# Fitting a minibinder to the PH domain of oxysterol-binding protein 2

How can a small protein grip a surface where exposed hydrophobic side chains sit among lysines and arginines? The PH domain of human oxysterol-binding protein 2 poses this problem: covering greasy groups releases water, but burying a charge without a partner is costly.

Target sequence: LDSFEGWLLKWTNYLKGYQRRWFVLGNGLLSYYRNQGEMAHTCRGTINLSTAHIDTEDSCGILLTSGARSYHLKASSEVDRQQWITALELAKA

Starting binder, 89 residues: MPSLAERQDALEVESQRMKDRMRRELKKVRAQLRRRGRARIVFVESGVRFVIIARPNGRVRIDARKLSTGKRERLVFDSIDAVLADLDD

Co-folded model of the target and the binder:
Amino acid sequence: LDSFEGWLLKWTNYLKGYQRRWFVLGNGLLSYYRNQGEMAHTCRGTINLSTAHIDTEDSCGILLTSGARSYHLKASSEVDRQQWITALELAKA
Amino acid sequence: MPSLAERQDALEVESQRMKDRMRRELKKVRAQLRRRGRARIVFVESGVRFVIIARPNGRVRIDARKLSTGKRERLVFDSIDAVLADLDD
Repeated sequence: LDSFEGWLLKWTNYLKGYQRRWFVLGNGLLSYYRNQGEMAHTCRGTINLSTAHIDTEDSCGILLTSGARSYHLKASSEVDRQQWITALELAKA
Repeated sequence: MPSLAERQDALEVESQRMKDRMRRELKKVRAQLRRRGRARIVFVESGVRFVIIARPNGRVRIDARKLSTGKRERLVFDSIDAVLADLDD
């Protein structure tokens, strides 16, 4: 079970706030796209989990930090958040 | 108390409200830029103060400040159209 995918809200900036992105976990990388249809094209971003720290925030929030970058994500439920945390920790290992 | 689904819906609605407000303000920026060769527009939406500055070369800077925390962001774009494209991204 070294892959996992689904929707998360991702903070972008004050201009756009939280945006819904399709996240795909695989090969130690967390990639995100505007939607599933864009997976055949250029992804919007990629996070290398080998150097990332994974924290929780709020009841559904996930904070990923890698170097100077921080990614603020929100899952749809606390159960979904925990499933993501578990998958991310396994992929990091 | 609101469900988690309702809270996420509210975040998406707030995002759309912000984008819509920015589109309206950019129309004003475009008018000023055409009339005077530069523009400066200030507005507050959803607790964030924005300053939009457009230069004669078409470059746009948007400064944002969250009023409750004082946290700031600066975004720079090559044009008004680049801002509009980013809003759809």

All structures and binding effects here are computational predictions, with no experimental measurements behind them. Each design makes substitutions in the template, the best binder so far, and is compared with it.

## Contacts from the helices and sheet

Q: What happens with Gln8Met in helix 1 and Glu73Tyr in strand 4?

A: Computed binding goes down. Met8 lies against target Leu9, Lys74 and Ala75, without glutamine's hydrogen bond to the Ala75 backbone. Tyr73 still hydrogen-bonds to target Tyr14, but loses glutamate's bond to its backbone and the contact with Asn13. Either substitution could be responsible.

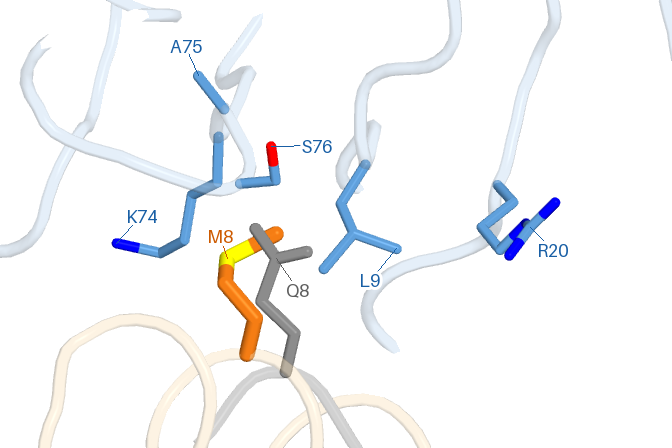
Gln8Met near target Leu9, Arg20, Lys74, Ala75 and Ser76, with the old side chain gray, the new one orange and target residues blue. These views use one predicted model apiece and draw its polar contacts as dashes; a bond that most other predictions lack is treated as absent in the text.

Q: How does Leu87Gln in helix 2 fare?

A: It comes out behind in the prediction. Leucine rests against target Leu15, whereas glutamine finds no lasting partner, and helix 1 loses hydrogen bonds too. A polar amide is probably poor cover for this hydrophobic spot.

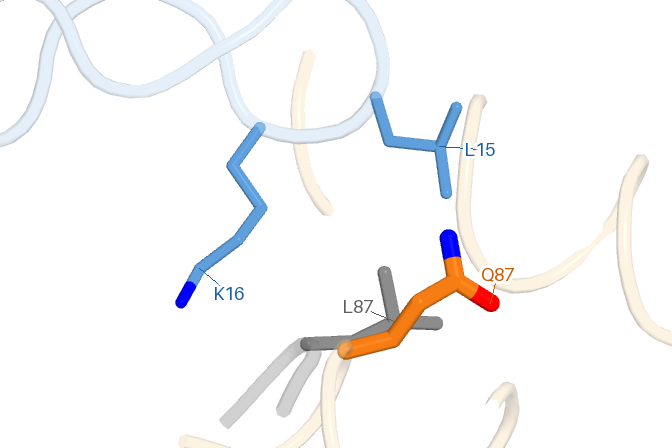
Leu87Gln with target Leu15 and Lys16.

Q: What does Glu12Asp do in helix 1?

A: The predicted effect is negative. Glutamate touches target Leu9 and forms a salt bridge with Arg20; aspartate does neither, although binder Arg7 gains hydrogen bonds elsewhere. The charge is unchanged, so the shorter reach is the likely problem.

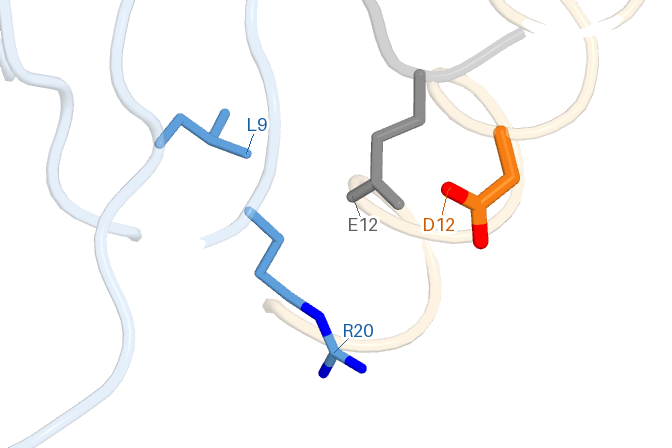
Glu12Asp with target Leu9 and Arg20.

Q: And Phe77Leu in strand 4?

A: Computed binding stays about level. Phenylalanine only grazes target Leu15 and leucine makes no persistent contact, suggesting that the ring contributes little.

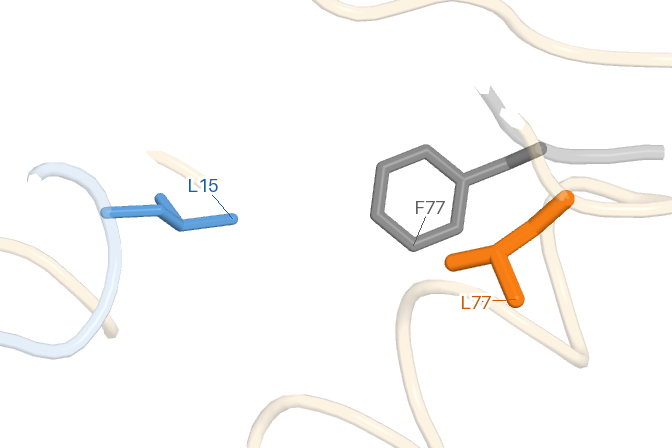
Phe77Leu with target Leu15.

Q: What about Lys71Leu on the same strand?

A: The prediction hardly moves. Both side chains merely brush target Tyr14, so the added hydrophobicity probably has little to cover.

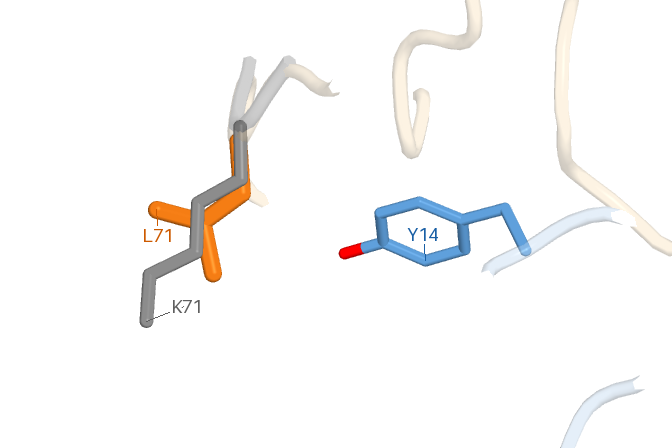
Lys71Leu with target Tyr14.

Q: What comes of Leu4Phe in helix 1 with Val83Leu in helix 2?

A: The predicted effect is neutral. Phe4 gives up leucine's contacts with target Cys60 and Ser77, while Leu83, like valine, only skims target Leu15. The lost contacts may be dispensable.

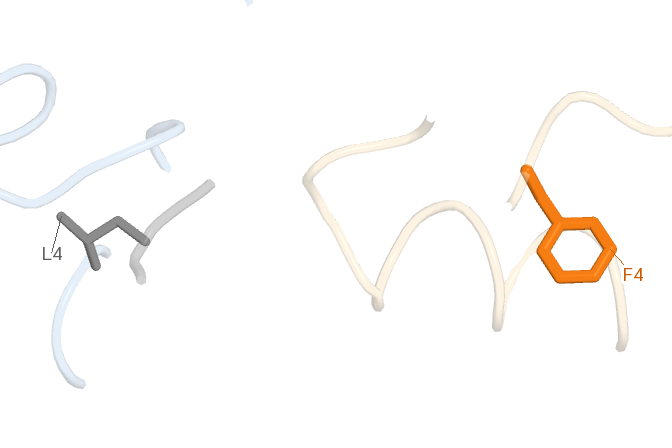
Leu4Phe, with the old binder overlaid on the new pose and no target residue near enough to draw.

## Helix 1 and the sheet beside the target's Tyr14 loop

Q: How do Glu12Lys and Lys19Ala, both in helix 1, perform?

A: This design falls behind in the prediction. Lys12 loses target Leu9 and the Arg20 salt bridge, plausibly because like charges repel. Ala19 gives up lysine's contact with target Lys16 and hydrogen bond to Gln19. Their separate costs are unknown.

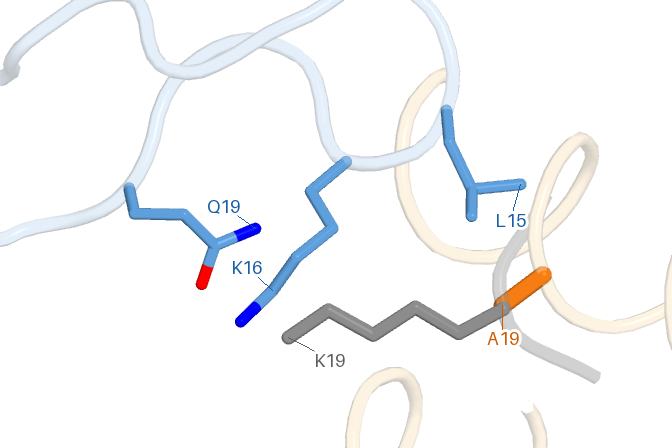
Lys19Ala with target Leu15, Lys16 and Gln19.

Q: What follows from Lys19Arg with Glu73Asp?

A: Computed binding drops. Arg19 still lies along target Lys16 but lacks the bond to Gln19. Asp73 keeps touching target Tyr14, yet loses Asn13 and the backbone hydrogen bond, perhaps through shorter reach. Both substitutions preserve charge, which suggests that geometry matters too.

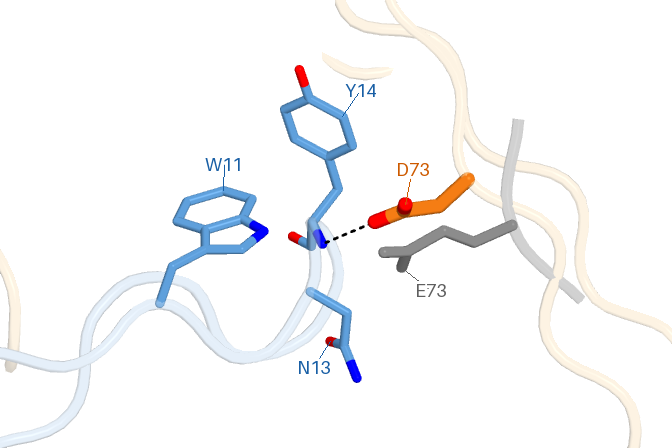
Glu73Asp with target Trp11, Asn13 and Tyr14.

Q: What is the effect of Gln8Phe with Lys19Met?

A: The predicted effect is positive, and this becomes the template. Phe8 trades the bond to target Ala75 for a ring spread over Leu9, Arg20, Ala75 and Ser76. Met19 loses the bond to target Gln19 but stays against Lys16, now without a like charge. Broader packing and less repulsion could both help, but neither substitution is tested alone.

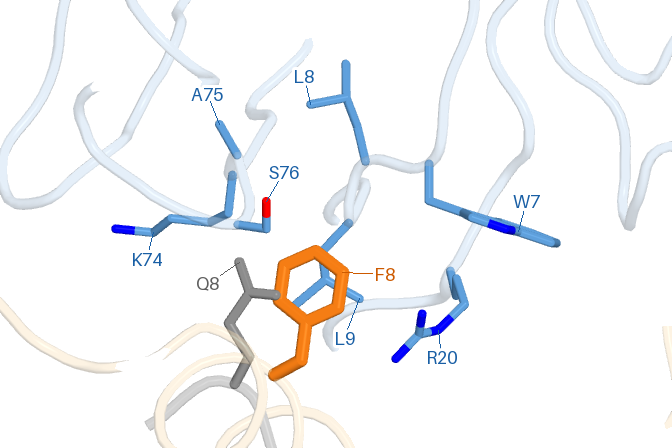
Gln8Phe with target Trp7, Leu8, Leu9, Arg20, Lys74, Ala75 and Ser76.

Q: How does the template respond to Leu11Thr in helix 1 with Glu73Tyr?

A: Computed binding goes down sharply, and the binder adopts a different pose. Leu11 sits among target Leu9, Tyr18 and Lys74, all of which the smaller, more polar threonine abandons. Tyr73 loses target Asn13 and the backbone bond, and only grazes Tyr14. Both positions may help seat the binder.

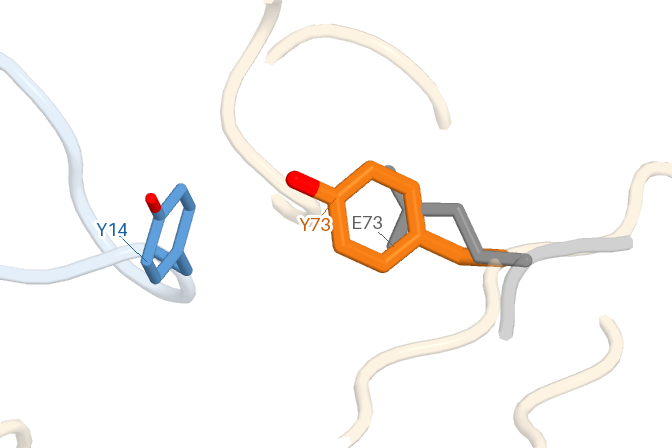
Glu73Tyr with target Tyr14, the old binder overlaid on the new pose.

## The binder's tail and sheet

Q: What does Asp89Arg do at the C-terminus?

A: Computed binding is essentially unchanged. Aspartate forms salt bridges with target Arg34 and Arg44. Arginine loses them, sits near the like charge of Arg44 and hydrogen-bonds through its backbone to target Lys16. Exposed salt bridges at a chain end may be worth little.

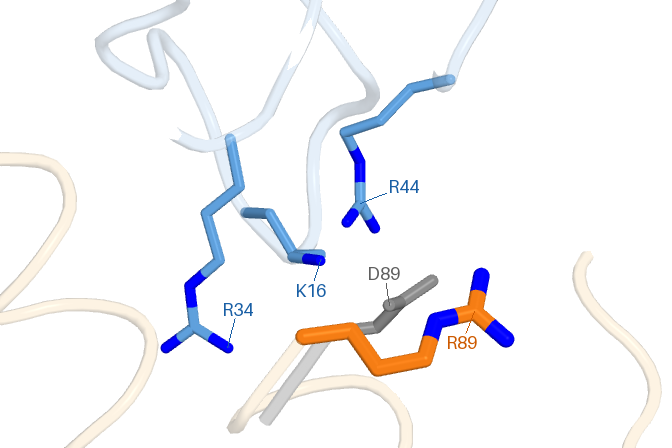
Asp89Arg with target Lys16, Arg34 and Arg44.

Q: How about Lys66Tyr in strand 3?

A: It comes out behind in the prediction. Either side chain touches target Tyr14, but with tyrosine, binder Val48 loses Tyr14 and binder Met22 loses target Leu15. The rigid ring may disturb packing that flexible lysine accommodates.

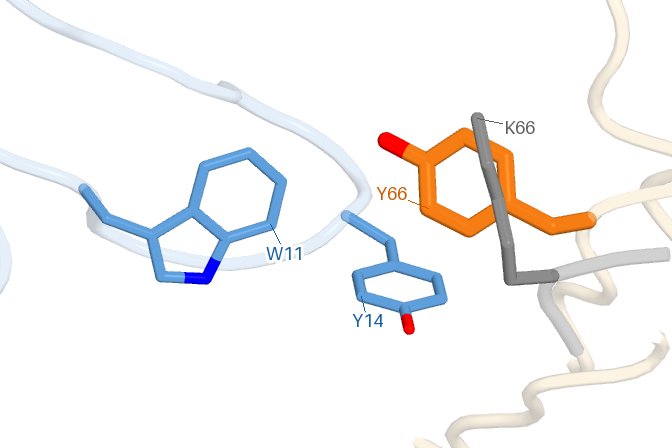
Lys66Tyr with target Trp11 and Tyr14.

Q: What happens with Glu45Lys in strand 1?

A: Computed binding goes up, and Lys45 joins the template. Neither side chain has a lasting hold on the target, and elsewhere contacts with target Ser59 and Asn13 disappear. The contacts do not explain this gain.

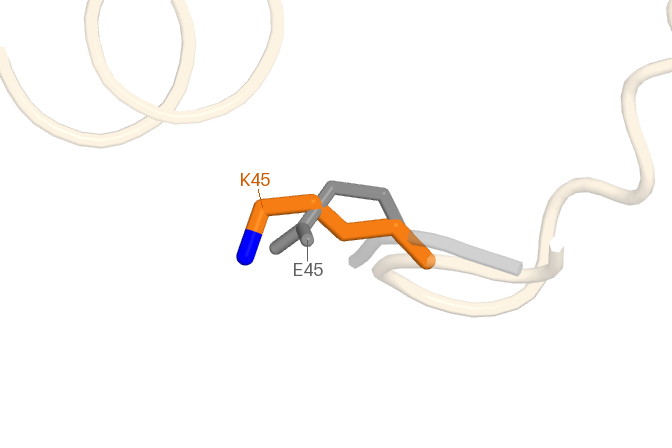
Glu45Lys, with no target residue near enough to draw.

Q: And Lys71Glu in strand 4?

A: It draws level in the prediction, so Lys71 stays. Glutamate packs against and hydrogen-bonds to target Tyr14, which lysine only brushes, while binder Phe50 loses target Leu15. As with leucine here, the side chain's identity seems to matter little.

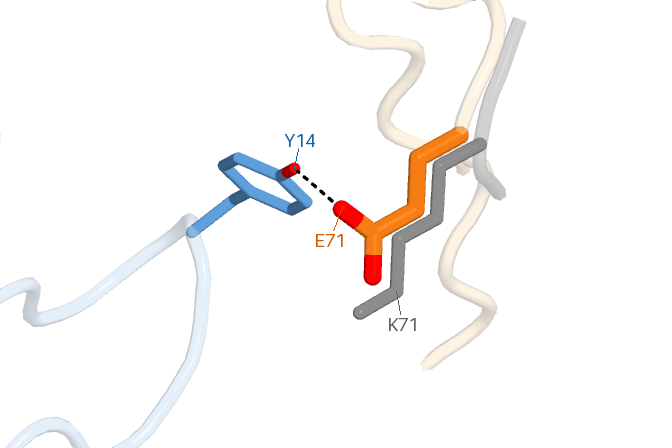
Lys71Glu with target Tyr14.

## Along helix 1

Q: What results from Glu12Gly with Met19Ala?

A: The predicted effect is strongly negative. Gly12 forfeits target Leu9 and the Arg20 salt bridge, and Ala19 loses target Lys16. Glycine may also loosen the helix. The blame cannot be divided, though Glu12Asp already suggests that position 12 is sensitive.

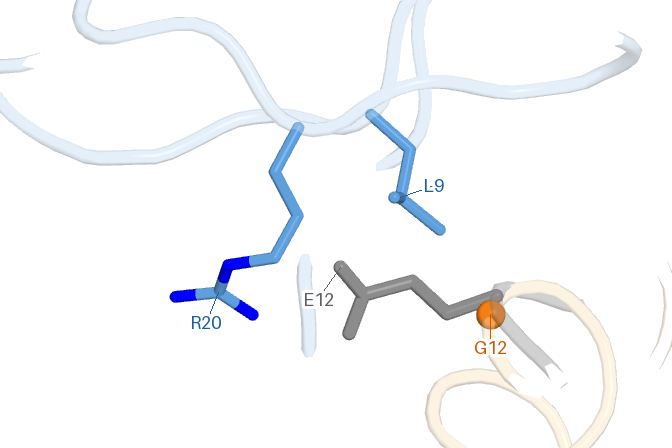
Glu12Gly with target Leu9 and Arg20.

Q: How does Leu4Glu fare?

A: It comes out ahead in the prediction and is carried forward. Glutamate gives up leucine's contact with target Cys60, keeps Ser77 and hydrogen-bonds to the backbone of Glu78. Backbone amides near the start of a helix often welcome a carboxylate, which may outweigh repulsion from the Glu78 side chain.

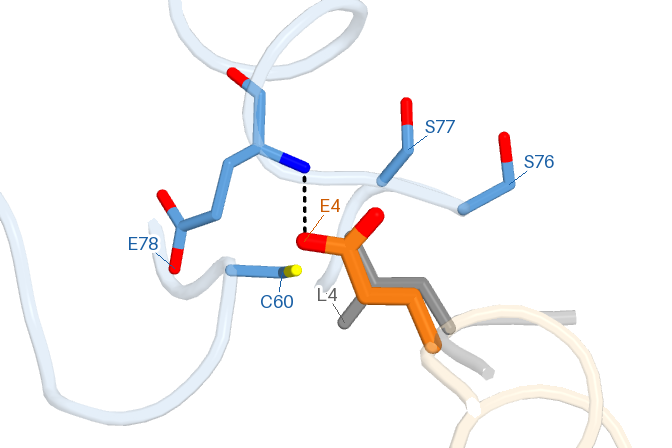
Leu4Glu with target Cys60, Ser76, Ser77 and Glu78.

## What this target wants

The best design combines Leu4Glu, Gln8Phe, Lys19Met and Glu45Lys. It comes out far ahead of the start in the prediction, with a confidently modelled interface.

Final binder: MPSEAERFDALEVESQRMMDRMRRELKKVRAQLRRRGRARIVFVKSGVRFVIIARPNGRVRIDARKLSTGKRERLVFDSIDAVLADLDD

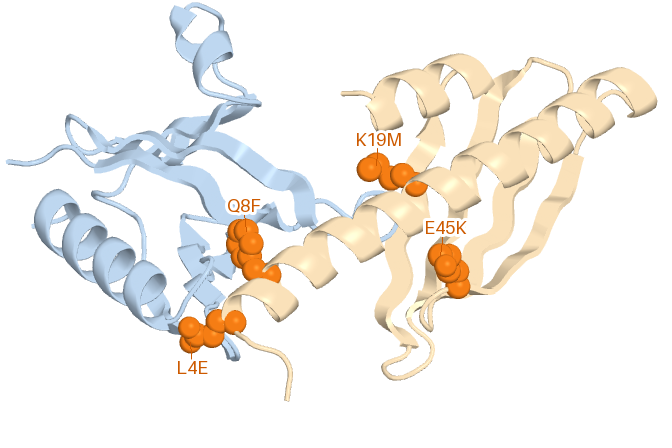
The final complex, with the target pale blue, the binder pale orange and side chains that differ from the start as orange spheres.

On helix 1, the predictions favor Glu4 at the target's Glu78 backbone and the full reach of Glu12 toward target Arg20. They also favor hydrophobic Phe8 and Leu11 around target Leu9 and uncharged Met19 beside target Lys16, though these are tested only in pairs.

Around target Tyr14 and Leu15, they favor keeping flexible Lys66, hydrogen-bonding Glu73 and hydrophobic Leu87, alongside the binder's untested Met22, Val48 and Phe50. Lys45 is preferred for unclear reasons, while binder positions 71, 77 and 89 tolerate the substitutions tried.

The predictions argue against shortening Glu12, making position 87 polar or putting tyrosine at 66. On paired evidence only, they also discourage reversing the charge at 12, shrinking 11 or 19, and replacing Glu73.